Target, an Lsr2 family DNA-binding protein from Streptomyces: MTALPGLAALTSLCPPPPVAPPAPDWPLAEGALGMSLPRDYKELVAAYGPGEFCDFLTLYRPGALSEWVDLTGPMPARLRAQLDAVRSAGTGRSAGARSPGEPRCATEDLLVVGVTGNGHYLFWDTRPRNAPDRWTVAVTERLGAPWFTYSGSVTAFLVDVLGGTLHVPLFPRDLLDDGPSFTPSRLRGRVPVTAPSTWSQVSTSTIRTWARANGHDVPDRGRVPVAILEAWEAATHSDRPRGTDLR

Starting nanobody: QVQLQESGGGLVQAGGSLRLSCAASGRSFSRYAMGWFRQAPGKEREFVAAISGDGDTTYDADSVKGRFAISRDNAKNTVYLQMNSLKPEDTAVYYCAASSGFFDGYSWEPYAYWGQGTQVTVSS

Here is the predicted structure of the unmutated complex.
């Protein structure tokens, strides 16, 4: 019998944010998935909220702002289909040769729970379906080979990885160089950089002529200052809805 | 967490080449997938290329395949976009972006960290 580390061990290694968003509606999420989820995972998600461990590993959660890590979104089915295609092309589905470490379960028994910056996916092996607290995890590179299996829960996996007692061969050797960390997710789709939405379509001489007529000090040559470009855009587009740009 | 700054944009004649650089500040650069995106005036932001954190896997948009190449130097915390055989339709602001997940999609949505952009203008 293996003693699995609890949330307390994880939070000691890697403190959660002081304020986490509300936990998912677990009955709603489990209804949508057609299965119950492990208790340790639910506690983990509630304590940490959306974010990334070591700037590398992001856990899926129900209703994530990004569909790419939404446990109840399209990615679980998409990844199963991709894995099915890989398994069919290379080996028989149930009895053929498998990559070393590849889970012996059917692809419908694999449920994605994480993704890394290198395109590794972390899966639950959801057997048995009626005892989610017994589920184990596996990691694979881009839905193929190699595989790494772990005979414990997601929380235990994180404790062992972040505690340095487990090295996943697929993971970077320098994963813990700055210590274990958790970075909460930023809001989806925010672009921190302002780019002019329309002024690259207009000659700079047109903008300079306007600027001088309107009392702005603008160089005769070279780049038109961003403040002047923004003033021109505001003055010439006051009747239009503001465009959604990369600001 | 990472902050990104693009450089290397400019004006170039059609058929010419440019190399964009994106310098990352902060730790853990090698853990982030990196991407290049572009936005021309009046158009939606368009995927250009992406590279895994370790640099082993890349994706290119069909519109730039064979002409652009993404690469990274994790020792220098820098990602590059080599742009060859440039066309006037490549004119855009080019953005560097980072994500903690590497996906085989063309969407900007997974990318949480963005640079300020650098203008590339290709004259005919």
């Amino acid at each position: 019998m293996t003693a699995l580390p609890g949330l307390a061990a994880l939070t000691s290694l890697c403190p959660p944010p002081p304020v986490a968003p509300p936990a998912p509606d677990w009955p709603l999420a489990e209804g949508a998935l057609g299965m119950s989820l492990p208790r340790d995972y639910k506690e983990l998600v509630a304590a940490y909220g959306p974010g990334e461990f070591c700037d590398f590993l992001t856990l899926y959660r129900p209703g994530a702002l990004s569909e790419w890590v939404d446990l109840t979104g399209p990615m679980p089915a998409r990844l199963r289909a991709q894995l099915d295609a890989v398994r069919s092309a290379g080996t028989g589905r149930s009895a053929g040769a498998r990559s070393p470490g590849e889970p012996r379960c059917a692809t419908e028994d694999l449920l994605v729970v994480g993704v890394t910056g290198n395109g590794h996916y972390l899966f639950w092996d959801t057997r048995p379906r009626n005892a989610p607290d017994r589920w184990t995890v596996a990691v694979t590179e881009r839905l193929g080979a190699p595989w790494f299996t772990y005979s414990g829960s997601v929380t235990a996996f994180l404790v062992d990885v972040l505690g340095g007692t487990l090295h996943v061969p697929l993971f970077p050797r320098d994963l813990l160089d700055d210590g274990p960390s958790f970075t909460p997710s930023r809001l989806r789709g925010r672009v921190p950089v302002t780019a002019p939405s329309t002024w690259s379509q207009v000659s700079t001489s047109t903008i300079r002529t306007w600027a001088r007529a309107n009392g702005h000090d603008v160089p005769d040559r070279g780049r038109v200052p961003v403040a002047i470009l923004e003033a021109w855009e505001a003055a010439t587009h006051s009747d239009r809805p503001r465009g959604t740009d990369l600001r | 967490q990472v902050q990104l700054q693009e450089s290397g944009g400019g004006l170039v004649q059609a058929g010419g080449s440019l190399r964009l650089s994106c310098a990352a500040s902060g730790r853990s650069f090698s853990r982030y997938a990196m991407g290049w995106f572009r936005q021309a005036p009046g158009k939606e932001r368009e995927f250009v290329a992406a590279i895994s954190g370790d640099g082993d896997t890349t994706y290119d948009a069909d519109s730039v395949k064979g002409r652009f190449a993404i690469s990274r130097d994790n020792a220098k915390n820098t990602v590059y976009l080599q742009m060859n055989s440039l066309k006037p339709e490549d004119t855009a602001v080019y953005y560097c972006a980072a994500s903690s997940g590497f996906f085989d999609g063309y969407s900007w949505e997974p990318y949480a960290y963005w640079g300020q952009g650098t203008q590339v203008t290709v004259s005919s």

Residues were numbered sequentially along each chain, not by an antibody scheme. All structures and binding changes were computational predictions, with nothing measured at the bench.

The target site combined an acidic patch (E52, D55, D174, D178), a strand and turn running from V115 to G119, and a loop carrying E67 and W68. The nanobody's CDR1 lay on the acidic patch, CDR2 met the turn, and CDR3 stretched from the turn to target W68. Each mutant was made from, and compared with, the best design so far, called the incumbent.

## Mutant 1

E109G, in CDR3, came out far behind the starting design in the prediction. Binder E109 had sat near target E67, an apparently unfavorable pairing of like charges, yet the mutant could not be placed reliably on the target. Glycine may have left the loop too flexible.

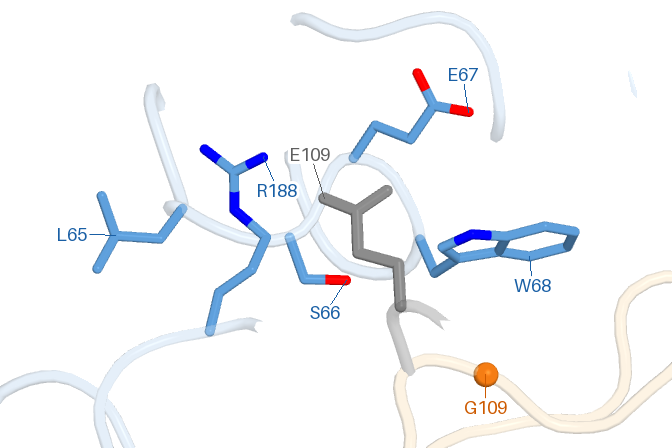
E109G overlaid on the earlier pose near target E67 and W68, with the old side chain gray, the new one orange and target residues blue. In every panel, a dashed line is a polar contact in that particular model; a bond that most other predictions lack is treated as absent in the text.

## Mutant 2

F103L, also in CDR3, was a poorer predicted binder. The phenylalanine had rested against target W68 and V115, whereas leucine met target Y121 instead. The pose shifted, and binder Y32 lost its hydrogen bond to target E52. A flat ring probably suited the tryptophan better.

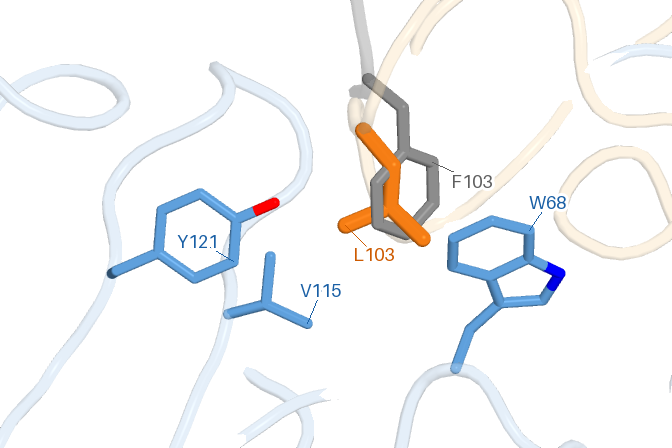
F103L with target W68, V115 and Y121.

## Mutant 3

T57Y in CDR2 and S107D in CDR3 were together predicted to strengthen binding, and both were kept. Binder T57 had only grazed target R142, but the longer tyrosine packed against it and hydrogen-bonded to target E141. Binder position 107 stayed against target W68, while binder F102 lost contact with target G117. The tyrosine offered the more visible explanation, though neither replacement was tested alone.

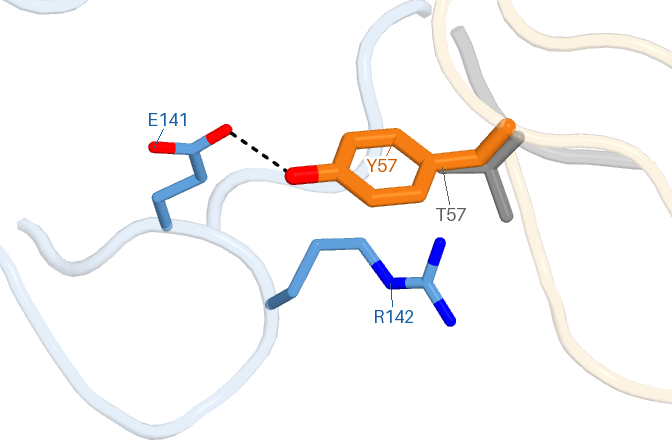
T57Y with target E141 and R142.

## Mutant 4

With E109W, predicted affinity was much lower. In the incumbent, the glutamate touched target S66 and hydrogen-bonded to the backbone of target E67. Tryptophan packed on target L65 and S66 but lacked that bond, and in the shifted pose binder S28 lost its bond to target D55. As with glycine, removing the like charge did not help, suggesting that the glutamate contributed more than it cost.

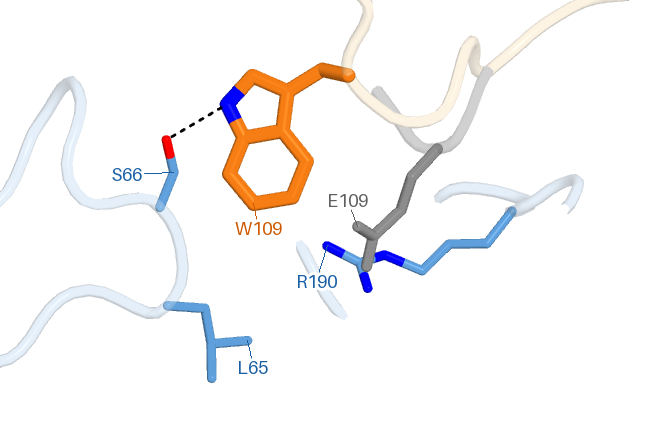
E109W with target L65 and S66.

## Mutant 5

The CDR2 replacements S52G, G53N and D54Y were predicted to weaken binding greatly. The original residues had gripped target G117 and N118, largely through backbone hydrogen bonds, and the mutant had no dependable pose. Larger side chains may have crowded this close approach, but the individual effects could not be separated.

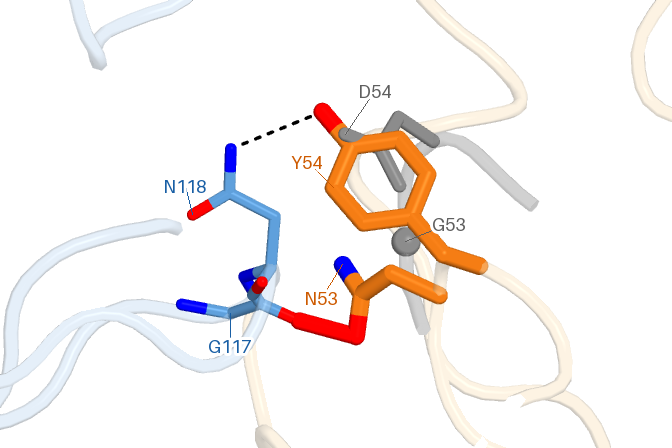
G53N and D54Y with target G117 and N118.

## Mutant 6

G53S in CDR2, with G101I and F102Y in CDR3, came out ahead in the prediction and became the incumbent. Binder S53 kept the backbone pairing with target G117 and added a side-chain bond to it. Where glycine had scarcely reached the target, I101 packed against target T58, V69 and V115, plausibly filling a largely nonpolar hollow. Binder Y102 retained the backbone bond to target T116 and reached target R142. The pose shifted, and binder R31 gained a salt bridge to target D178. The credit belonged to the set as a whole.

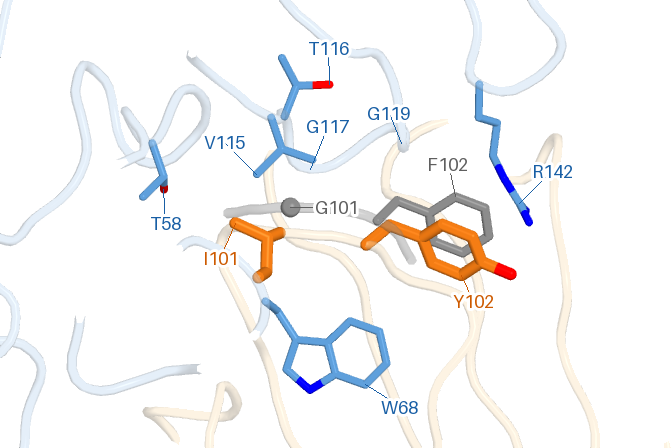
F102Y and G101I with target T58, V115, T116 and R142.

## Mutant 7

F103L, now paired with Y111H in CDR3, was predicted to bind more weakly. Leucine maintained contact with target W68 this time, though the pose moved. Binder Y111 had made no lasting contact, and histidine only brushed target E52, S66, V69 and S185. The result echoed the earlier leucine mutant, although the histidine may have contributed.

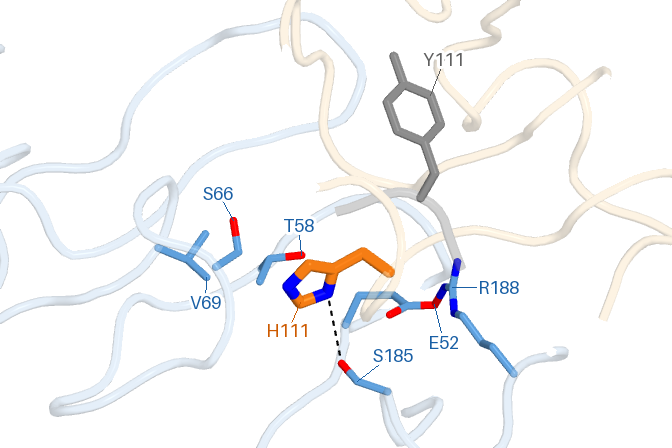
Y111H with target E52, S66, V69 and S185.

## Mutant 8

D54S, in CDR2, was a better predicted binder and was carried forward. The aspartate had merely rested on target N118, whereas serine hydrogen-bonded to it through both backbone and side chain. Binder S52 and S53 also gained bonds to that asparagine, while S53 gave up its side-chain bond to target G117. A small, neutral hydroxyl apparently let the loop settle around the amide.

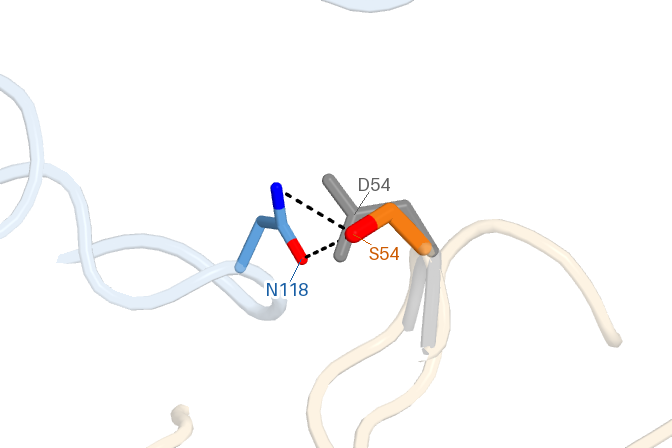
D54S with target N118.

## Mutant 9

Predicted affinity was far lower for the CDR3 combination I101R, D107S and E109Y. No reliable pose remained to replace the packing of these positions on target T58, V69 and V115, on W68, and on L65 and S66, respectively. A charged arginine in the nonpolar hollow was a plausible cause, but other replacements of binder E109 had fared badly on their own.

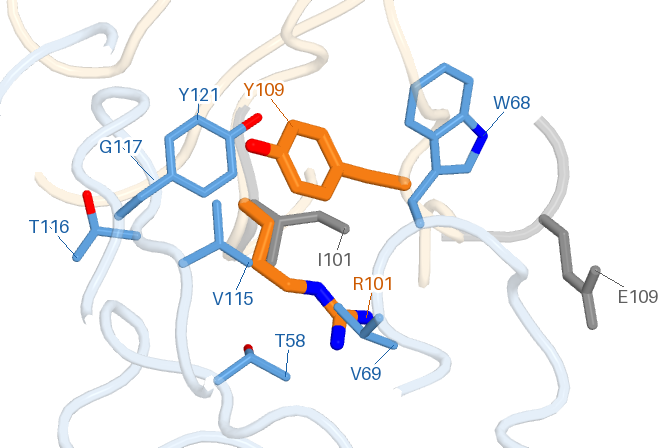
I101R and E109Y overlaid on the earlier pose, with target T58, W68, V69 and V115.

## Mutant 10

S28A in CDR1 and S53P in CDR2 came out far behind in the prediction. Binder S28 had hydrogen-bonded to target D55 and D178, and S53 to target G117 and N118. The mutant's placement was uncertain. Both replacements removed a hydroxyl, and proline also removed a backbone donor, so either could have been responsible.

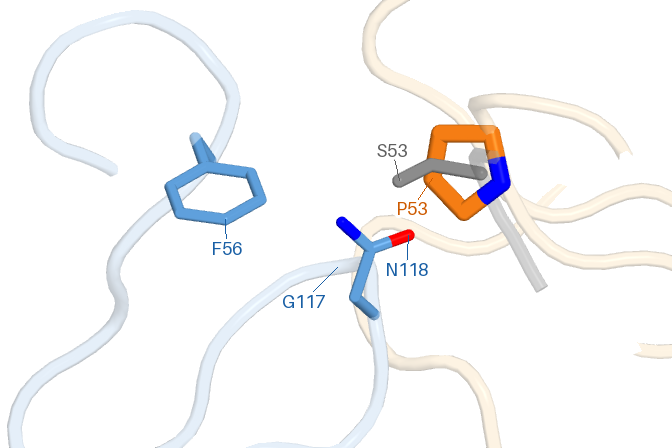
S53P with target F56, G117 and N118.

## Mutant 11

S99A, in CDR3, was predicted to weaken binding. Neither residue made steady contact with the target, but the pose shifted, and binder S100 and I101 both lost hold of target T58. The serine may have supported the loop's shape from within.

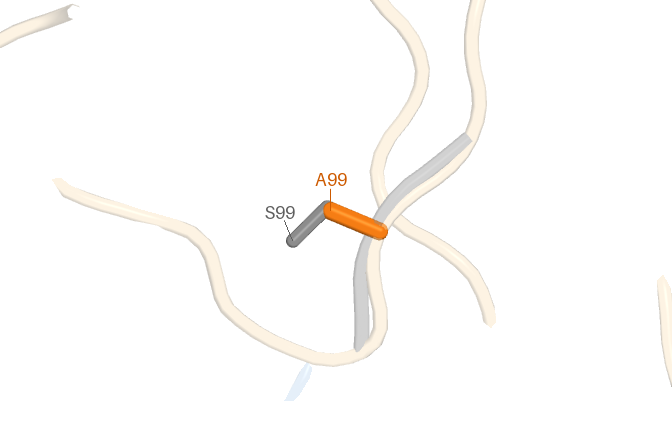
S99A, with no target residue near enough to be drawn.

## Mutant 12

I101N was a much poorer predicted binder. Asparagine hydrogen-bonded to target T58 and still touched V115, but the packing on T58 and V69 disappeared and the pose changed. This single replacement suggested that nonpolar bulk was worth more in the hollow than a new polar bond.

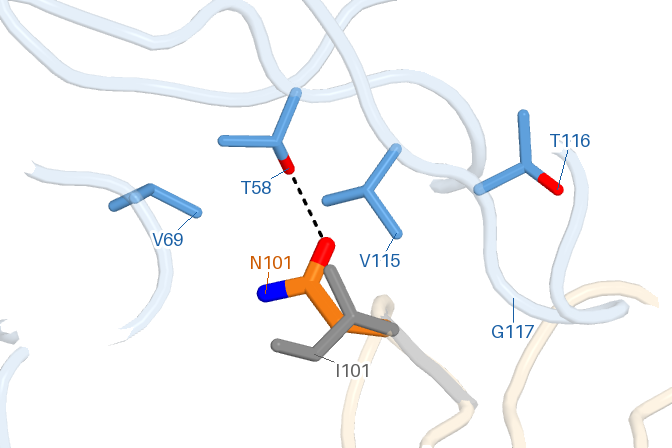
I101N with target T58, V69 and V115.

## Mutant 13

The S53T mutant was predicted to bind far more weakly. Threonine preserved the serine's hydrogen bonds to target G117 and N118 and added packing on both, so lost contacts did not explain the result. The pose shifted, perhaps because the extra methyl group did not fit so close to the turn.

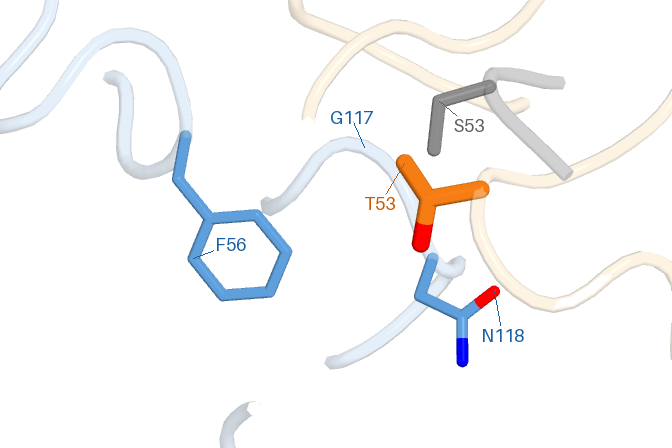
S53T with target F56, G117 and N118.

## Mutant 14

S53A with I101T gave much lower predicted affinity. Alanine kept the backbone bonds to the turn, but the side-chain bonds from binder positions 52 and 53 to target N118 were gone. Threonine at 101 reached only target V115, abandoning T58 and V69. Both the polar network and the packing had thinned, and either might have accounted for the drop.

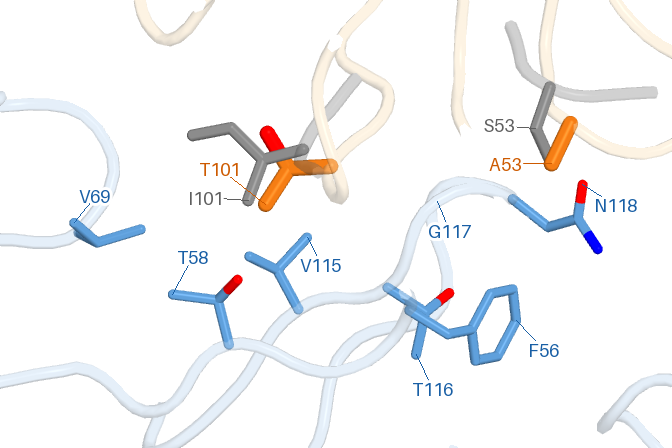
I101T and S53A with target T58, V69, V115 and N118.

## Mutant 15

Y57W left predicted binding about unchanged, and the tyrosine was retained. Tryptophan still packed on target R142 but lost the hydrogen bond and packing with E141, while binder R31 gained a salt bridge to target D55. An aromatic face against the arginine may have mattered more than the hydroxyl.

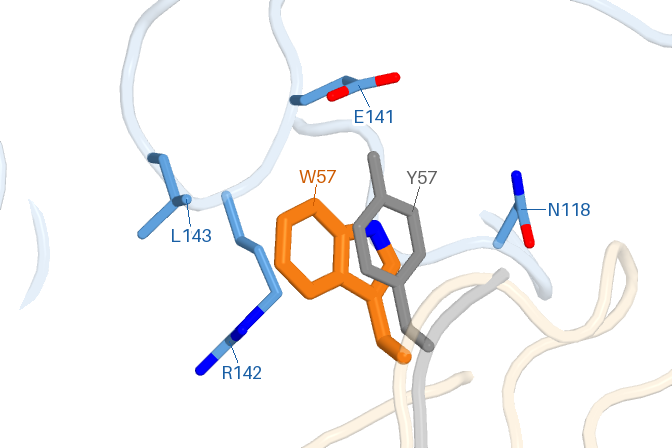
Y57W with target E141 and R142.

## Mutant 16

S100F, F103H and Y113H, all in CDR3, made a far poorer predicted binder. Phenylalanine at 100 lost the serine's hydrogen bond to target T58 and pressed against target D55. Binder H103 formed bonds to target W68 and Y121, while position 113 lost its faint contacts. In the shifted pose, binder Y32 left target D55 and the bridge from binder R31 to target D178 broke. The bulky ring at 100 may have displaced CDR1, though it was not tested alone.

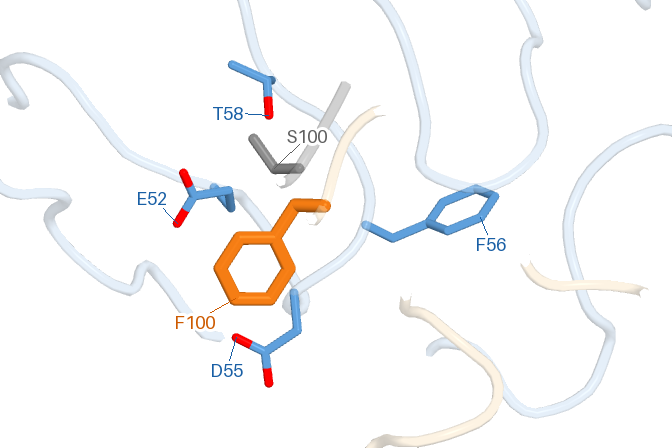
S100F with target E52, D55, F56 and T58.

## Mutant 17

Y106T, in CDR3, was predicted to bind more tightly and was kept. Neither residue touched the target consistently. Binder D107 came near the like charge of target E67, and binder Y102 lost contact with target G117, so the contacts did not explain the gain.

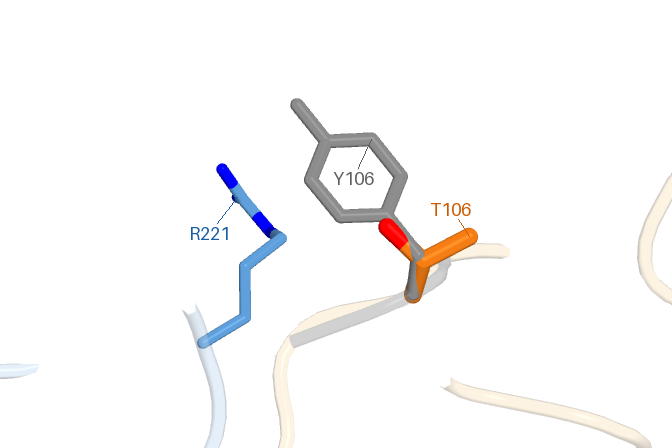
Y106T with target R221.

## Final design

The best design carried G53S, D54S, T57Y, G101I, F102Y, Y106T and S107D. It came out far ahead of the start in the prediction, with a confidently modelled interface.

Final nanobody: QVQLQESGGGLVQAGGSLRLSCAASGRSFSRYAMGWFRQAPGKEREFVAAISSSGDYTYDADSVKGRFAISRDNAKNTVYLQMNSLKPEDTAVYYCAASSIYFDGTDWEPYAYWGQGTQVTVSS

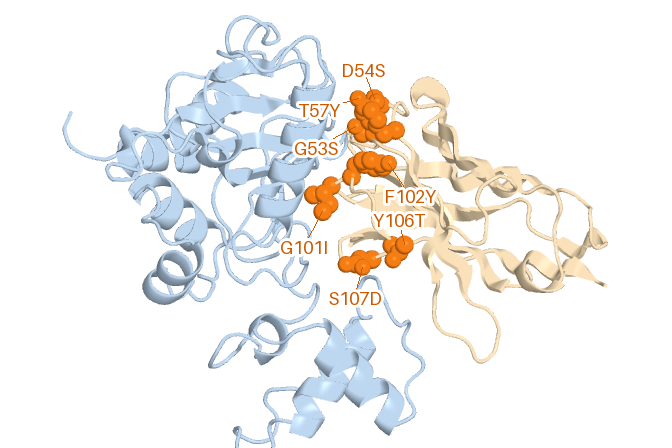
The final complex, with the target pale blue, the binder pale orange and side chains differing from the start shown as orange spheres.

The predictions favored small hydroxyl side chains at binder positions 52 to 54, bonded around target G117 and N118, and an aromatic residue at 57 against target R142. In CDR3 they favored serine at 99 and 100, isoleucine at 101 against target T58, V69 and V115, a backbone bond from 102 to target T116, and phenylalanine at 103 on target W68. Binder S28, R31 and Y32 supplied hydrogen bonds and positive charge to the acidic patch. The predictions disfavored branching at 53, polar residues at 101, leucine at 103, and every replacement tried for binder E109, despite its acidic neighbor on the target.